Editing a minibinder against a commelinid protein-serine/threonine kinase

The target is a protein-serine/threonine kinase from commelinids, possibly one domain of it: MASEPVARAVAEEVARWGGMRQTGVSLRYMMEFGARPTERNLLLSAQFLHKELPIRIARRALDLDSLPFGLSHKPAVLKVRDWYLDSFRDIRYFPEVSNQDDELAFTQMIKMIRVRHTNVVPTMALGVQQLKKDLGGTKAFPSGINEIHQFLDRFYMSRIGIRMLIDLHPTTVR

The starting design is a helical minibinder of 81 residues: MSYNIAQLKKNVDNFIKYASELLNELSEGGKKKFKKYLRRIKKDMMEIMEEILDEMDDEDEREEFEEIIEEIEEDFDEALS

The two are predicted to dock like this:
């Protein structure tokens, strides 16, 4: 609560970016850049991710806010949401990537973000357990459990695009 | 030496490992949908790698990349099995 104007400003920016049109995922370009990691291709890949990742990360943060039955407010889910908000800010406010030094710094930031999100899936599973506890167990929640898993499946599948872009991003090898 | 196919293999294998771990966390219906999606990604990646292979001039690099393409296909098939 202490930073409500700041928290609201971030939420508004996430909503704007999450509503932006994604360019098509260019799997071809990412694999070509990875196969030929020239300085130019490393720069082009970083510039592409700098533009595209905030959009995709913002969309996933919005998905976490929309989870049903109060799941979006469970402590574990809020923790995952905070990881996405932190990652959105890191990329969104990273300056224009215009040279090799910028690209190297951007790539290090992407590596840190990848590590930050290591435990998304088990932490979300904990969130479901927290919800079940608050609702009095599976007996009190039988009609909703299938719907929860359908939402989680869609969330996990929608993350695959972010992970593919991050994993395929080339690093300097000499 | 314009190609770094060892790095490409490492990057694709990292993605396949993530996908395999994710499969273990999905519902039965989710596993079925995700495997269908992964088969589409596999198809797309295999096609792209064949196109890159066709662009390569060096015979030794081409032979090495053919082996890597086969290894990646096997890694996908294992994750999808």
């Amino acid at each position: 609560m202490a930073s409500e104007p700041v928290a609201r400003a971030v939420a508004e920016e996430v909503a704007r970016w999450g509503g932006m049109r994604q360019t098509g995922v260019s799997l071809r370009y990412m694999m070509e850049f990875g196969a030929r990691p020239t300085e130019r291709n490393l720069l082009l890949s970083a510039q592409f991710l700098h533009k595209e990742l905030p959009i995709r990360i913002a969309r996933r943060a919005l998905d976490l806010d929309s989870l049903p039955f109060g799941l979006s407010h469970k402590p574990a889910v809020l923790k995952v949401r905070d990881w996405y908000l932190d990652s959105f800010r890191d990329i969104r406010y990273f300056p224009e990537v215009s040279n090799q030094d910028d690209e190297l710094a951007f790539t290090q930031m992407i590596k840190m973000i990848r590590v930050r999100h290591t435990n998304v899936v088990p932490t979300m599973a904990l969130g479901v357990q927290q919800l079940k506890k608050d609702l009095g167990g599976t007996k009190a929640f039988p009609s909703g459990i299938n719907e929860i898993h359908q939402f989680l499946d869609r969330f996990y599948m929608s993350r695959i695009g972010i992970r593919m872009l991050i994993d395929l991003h080339p690093t300097t090898v000499r | 030496m314009s190609y770094n196919i060892a790095q490409l293999k490492k990057n694709v294998d990292n993605f396949i490992k993530y996908a395999s771990e994710l499969l273990n966390e999905l519902s039965e219906g989710g596993k079925k949908k995700f495997k269908k999606y992964l088969r589409r990604i596999k198809k797309d990646m295999m096609e792209i790698m064949e196109e890159i292979l066709d662009e390569m001039d060096d015979e030794d690099e081409r032979e090495e990349f053919e082996e890597i393409i086969e290894e990646i296909e096997e890694d996908f098939d294992e994750a999808l099995s």

The site is mostly helical. Target L27, M31, M157, I160, M164 and L168 form a hydrophobic surface, bordered by charged residues and by loops carrying P37 and H169 to V173. The binder meets it with helices 1 and 2. All structures and binding changes here come from computation, and none is measured. Each round edits binder residues in the running best, initially the starting design.

Round 1 makes N11V in helix 1, and the predicted effect on binding is strongly unfavorable. N11 rests against target L168, and valine keeps that contact while adding target D167. Elsewhere, binder M45 loses target M164 and L168, and binder L8 loses target G34. The β-branched side chain may disturb how the hydrophobic surfaces seat.

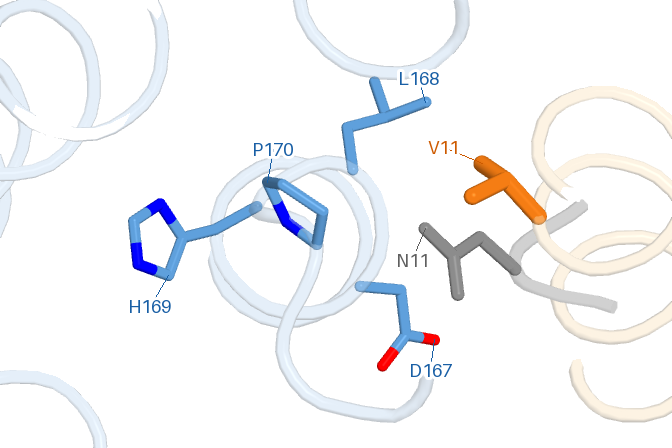
N11V beside target D167, L168, H169 and P170, with the old side chain gray, the new one orange and the target's residues blue. Here and below, any dashes link polar atoms that lie close in one sampled model; the text follows the consensus of the predictions, so the two can differ.

Assuming the binder acquires V12P, Y37M and I52D in round 2, the complex is predicted to be less stable. P12 settles against target M31, which valine only grazed, but proline tends to break helices. M37 gives up the tyrosine's contact with target I160. D52 trades packing on target E32 and A35 for a salt bridge with target R28, while placing its negative charge near E32. The pose shifts, and no single edit can be blamed.

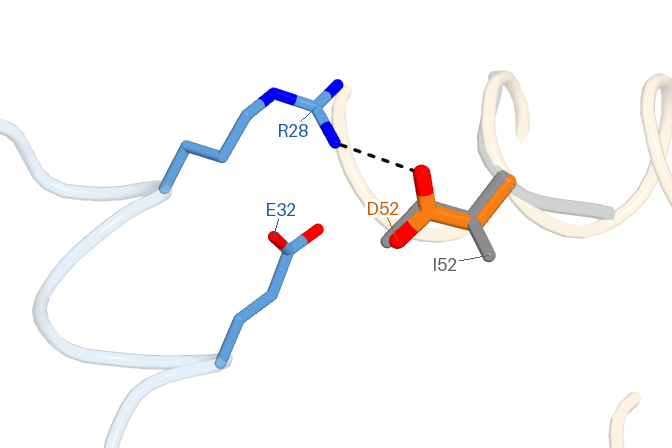
I52D near target R28 and E32, with the old binder laid onto the new pose.

If N4I, V12L and E25I are tested together, as in round 3, the design should come out far behind the running best. All three lie in helix 1. L12 rests more fully on target M31 and L168, and I25 adds target Y156 to its contact with V121. I4 still touches target P37, but its backbone hydrogen bond with target A35 disappears, and binder Y3 leaves A35 and R36. The added hydrophobic contact apparently fails to offset a loosened helix tip.

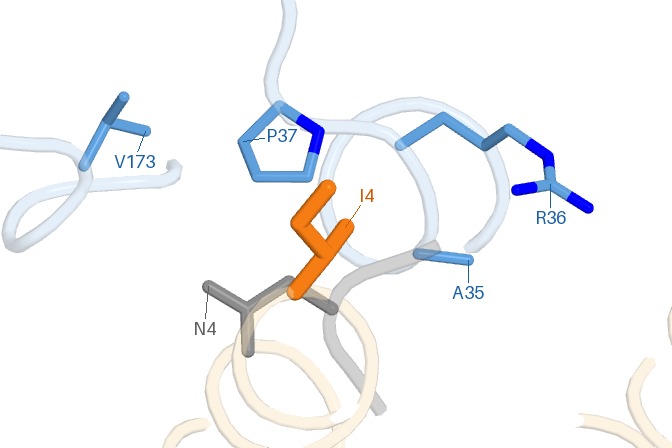
N4I with target A35, R36, P37 and V173.

Round 4 makes Y3Q, and the computed verdict is improved binding. At the start of helix 1, tyrosine lies against target A35 and R36, whereas glutamine lies against target V173. Binder V12 and I52 gain packing on target M31, although binder N4 and M45 lose some contacts. A slimmer, polar side chain may let this end of the helix settle beside the target loop. Y3Q is carried forward.

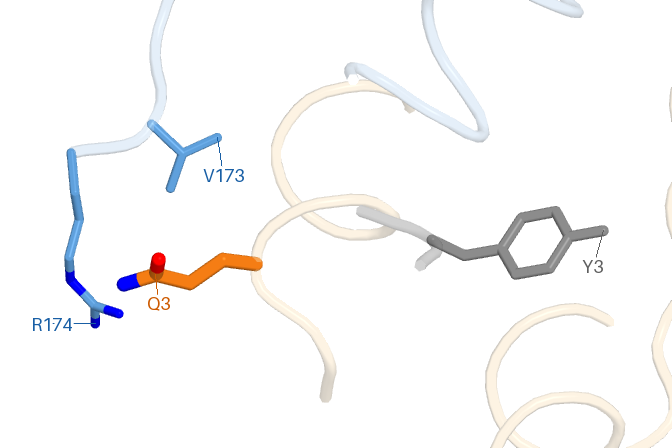
Y3Q near target V173 and R174, with the old binder laid onto the new pose.

With N11L in round 5, predicted binding deteriorates sharply relative to the running best. N11 touches target D167 and L168, while leucine touches G34 and L168. Binder Q3, N4 and Q7 lose contacts with target V173, P37 and T171, respectively. Together with N11V, this suggests that position 11 suits a small polar amide, despite its hydrophobic neighbor.

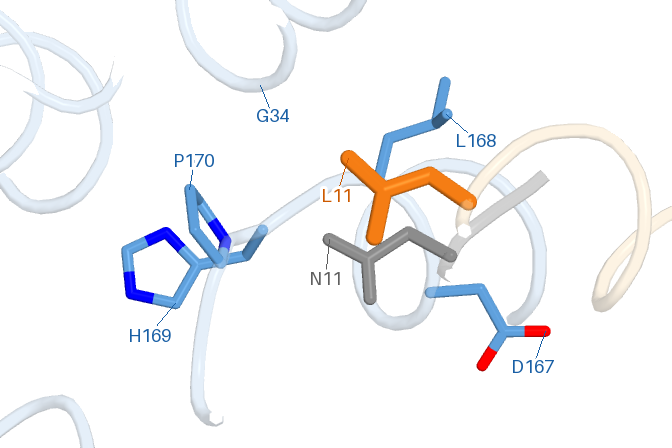
N11L among target G34, D167, L168, H169 and P170.

What happens to predicted binding with I52F, in round 6, is that it goes down steeply. This helix 2 isoleucine sits against target M31, E32 and A35, and phenylalanine reaches R28 as well. However, binder Q3 leaves target V173, and binder Q7 loses its hydrogen bonds to target T171. The ring may be too bulky to fit without displacing helix 1.

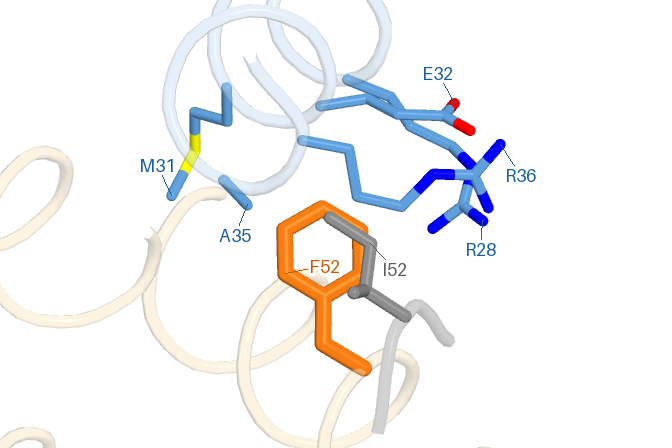
I52F against target R28, M31, E32, A35 and R36.

Round 7 makes E51I in helix 2, which is predicted to be highly unfavorable. The glutamate forms a salt bridge with target R28, whereas isoleucine can only lean on the arginine. Binder Q3 and Q7 again lose target V173 and T171. Removing the arginine's charge partner probably contributes to the decline.

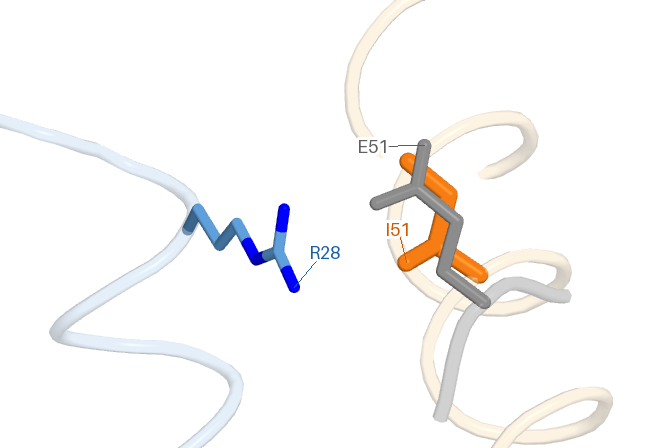
E51I next to target R28.

With I41M in round 8, the complex is expected to be about as stable as before. In the running best, this helix 2 position only brushes target L27, I160 and M164, and methionine does the same. Such light contact seems to tolerate either hydrophobic side chain. I41 stays.

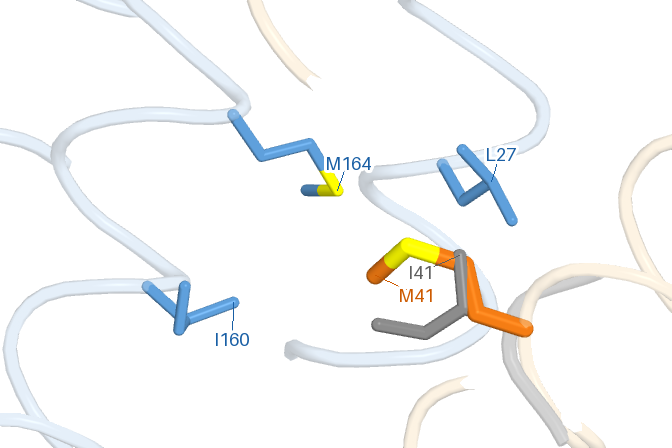
I41M facing target L27, I160 and M164.

Round 9 tests Q3R, which should come out roughly level with the running best. Arginine keeps the glutamine's contact with target V173 and adds a hydrogen bond to the backbone of target R174, while binder Q7 loses a hydrogen bond to target T171. The gain and loss may cancel. Q3 stays.

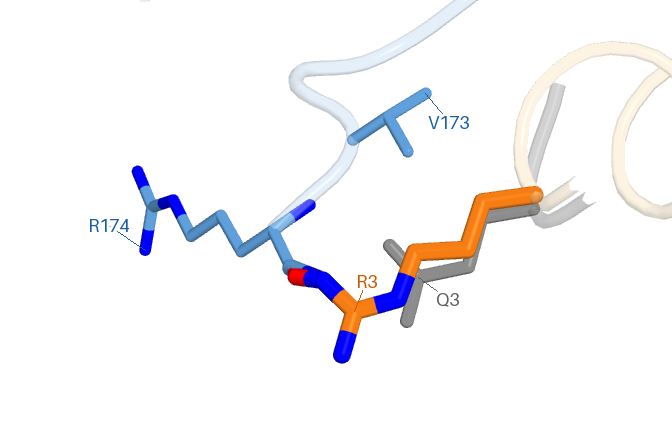
Q3R beside target V173 and R174.

For Q3M in round 10, the modelled verdict is worsened binding. Methionine holds no lasting contact with the target, so the packing on V173 is gone, and binder Q7 loses a hydrogen bond to target T171. Comparison with glutamine and arginine suggests that position 3 needs a polar tip as well as a flexible chain.

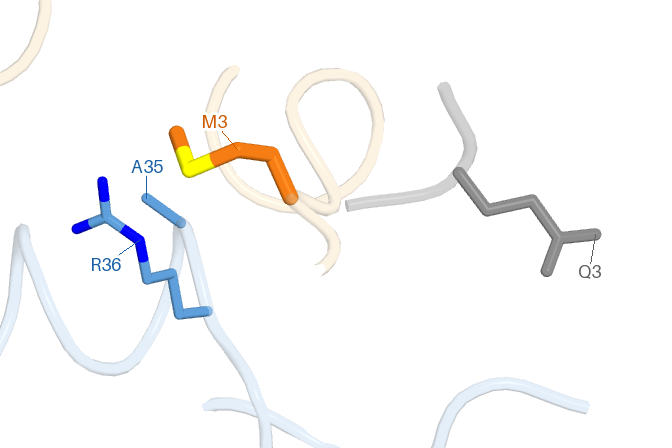
Q3M with target A35 and R36, the old binder laid onto the new pose.

Round 11 combines Y18D, N24S and E70K, and predicted binding deteriorates greatly. In helix 1, Y18 hydrogen bonds to target R159 and lies on I160 and R163. Aspartate instead forms salt bridges with target R114 and R163, but sits near the like-charged D167. Binder F15 also loses target I160. Position 24 and position 70, in helix 3, have no stable target contact before or after, so any effect of theirs is presumably indirect.

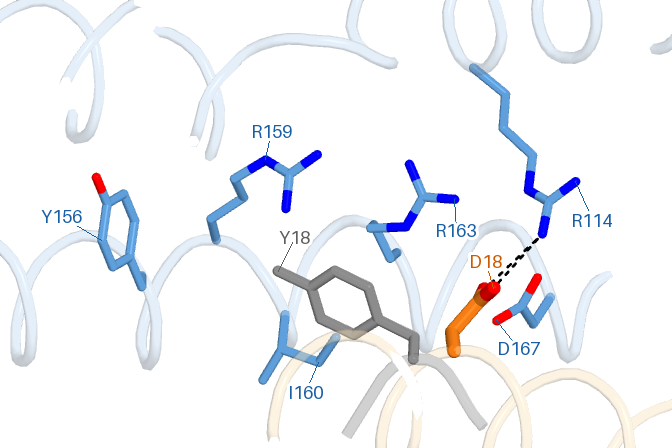
Y18D among target R114, Y156, R159, I160, R163 and D167.

With M1D, N11L and F34I in round 12, computed binding goes down. Position 1 stays clear of the target. L11 drops target D167, keeps L168 and reaches H169 and P170, while binder Q3 and Q7 lose target V173 and T171. In helix 2, I34 retains the phenylalanine's contacts with target M157 and I160 and adds Y156. The decline is smaller than with N11L alone, so one or both of the other edits may compensate in part.

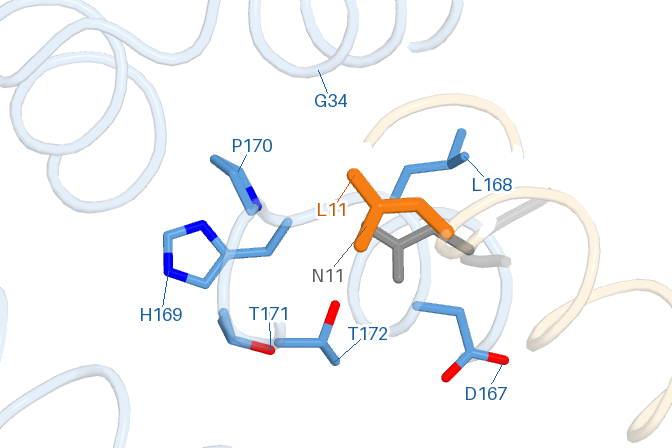
N11L with target G34 and the stretch from D167 to T172.

Round 13 makes N4L, and the prediction is strongly unfavorable. Leucine touches target P37 just as asparagine does, so the local contact does not explain the result. Binder Q3 loses target V173, and binder Q7 loses a hydrogen bond to target T171. As with N4I in round 3, a hydrophobic residue here may unsettle the start of helix 1.

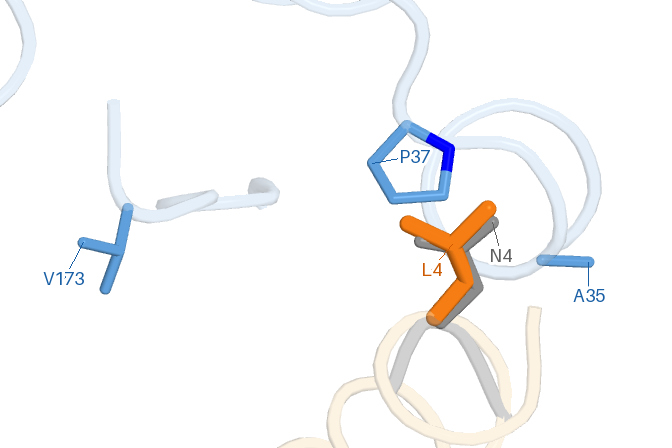
N4L near target A35, P37 and V173.

Given Y18D alone in round 14, the complex is predicted to be less stable. The salt bridges with target R114 and R163 return, as does the like charge near D167. In this setting they apparently do not repay the loss of the tyrosine's packing on target I160 and its hydrogen bond to R159. The larger drop in round 11 suggests that N24S, E70K or both add a cost.

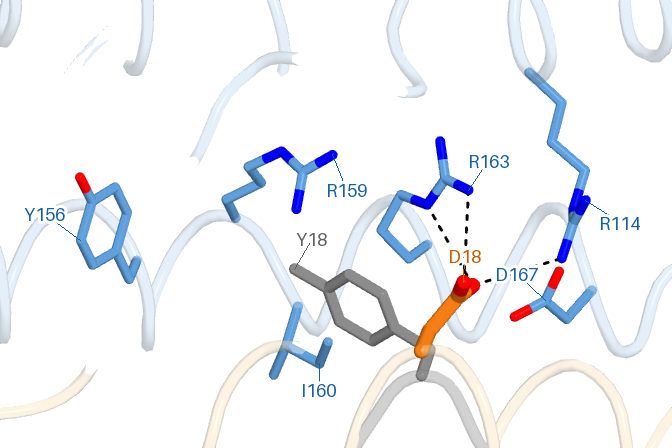
Y18D on its own, with target R114, Y156, R159, I160, R163 and D167.

Round 15 tests Q7L in helix 1, which is expected to finish behind the running best. Glutamine hydrogen bonds to both the backbone and the side chain of target T171. A leucine side chain cannot form such bonds, and this one finds no lasting contact, which likely accounts for the decline.

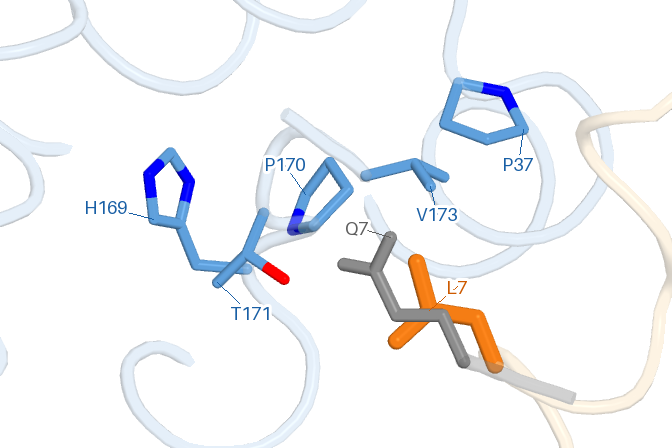
Q7L near target P37, H169, P170, T171 and V173.

The computed verdict on R40Q in round 16 is that binding holds about steady. Neither side chain at this helix 2 position engages the target consistently, which fits the lack of effect. R40 stays.

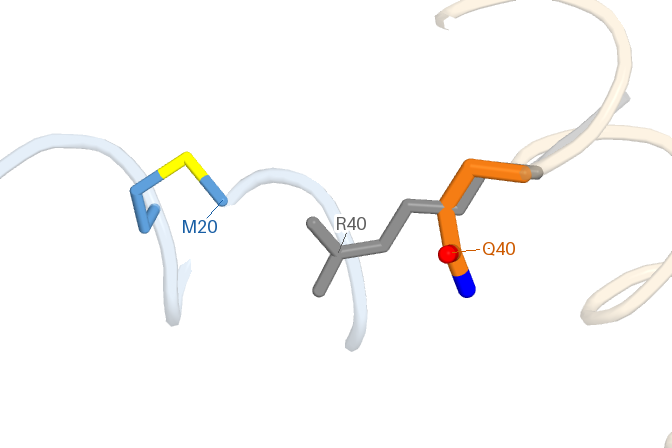
R40Q with target M20.

Round 17 combines Y18D, L22D and F34I, and relative to the running best, predicted binding improves. D18 again bridges to target R114 and R163, still near D167. One turn along helix 1, L22 lies on target Y156 and I160, whereas D22 touches V121 and forms a salt bridge with R159. I34 contacts target Y156, M157 and I160, and binder N11 gains a hydrogen bond to the backbone of target L168. Plausibly D22 takes over the arginine that Y18 releases, while I34 covers the hydrophobic patch. Neither L22D nor F34I is tested alone, so the credit belongs to the combination, and all three edits are carried forward.

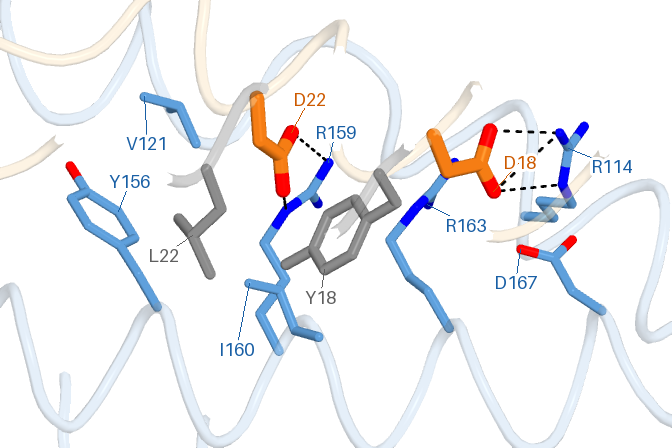
Y18D and L22D with target R114, V121, Y156, R159, I160, R163 and D167.

The overall best design carries Y3Q, Y18D, L22D and F34I. It is predicted to bind far better than the start, and its interface is modelled with confidence.

Its sequence is: MSQNIAQLKKNVDNFIKDASEDLNELSEGGKKKIKKYLRRIKKDMMEIMEEILDEMDDEDEREEFEEIIEEIEEDFDEALS

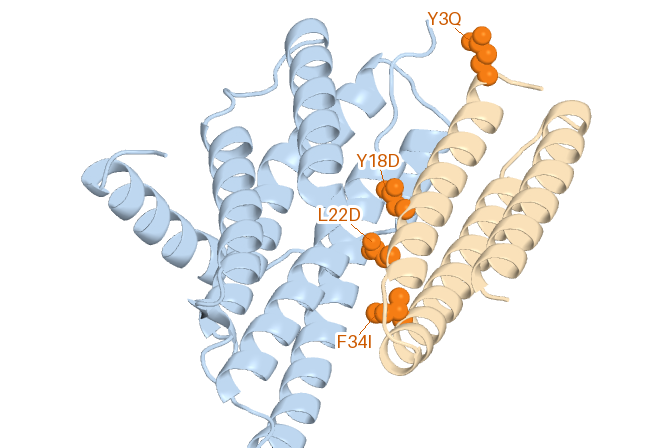
The whole final complex, with the target pale blue, the binder pale orange and the side chains that differ from the start as orange spheres.

For this target, the predictions favor a hydrophobic center with polar and charged edges. Binder L8, M45, I48, M49 and I52 cover the surface around target M31, while binder F15, I34, Y37, L38 and I41 cover the surface around target I160 and M164. Most of these are not varied alone, but methionine is tolerated at position 41, and isoleucine is much preferred to phenylalanine at 52.

At the edges, the predictions favor acidic side chains facing the target's arginines: binder E51 for R28, and binder D18 and D22 for R114, R163 and R159. Aspartate at 18 is favored only in company with D22 and I34. Beside the target loops, the binder fares best with polar residues: glutamine or arginine at 3, asparagine at 4 and 11, and glutamine at 7. The predictions advise against hydrophobic replacements at these positions or at 51, even where the new side chain keeps or adds local contact.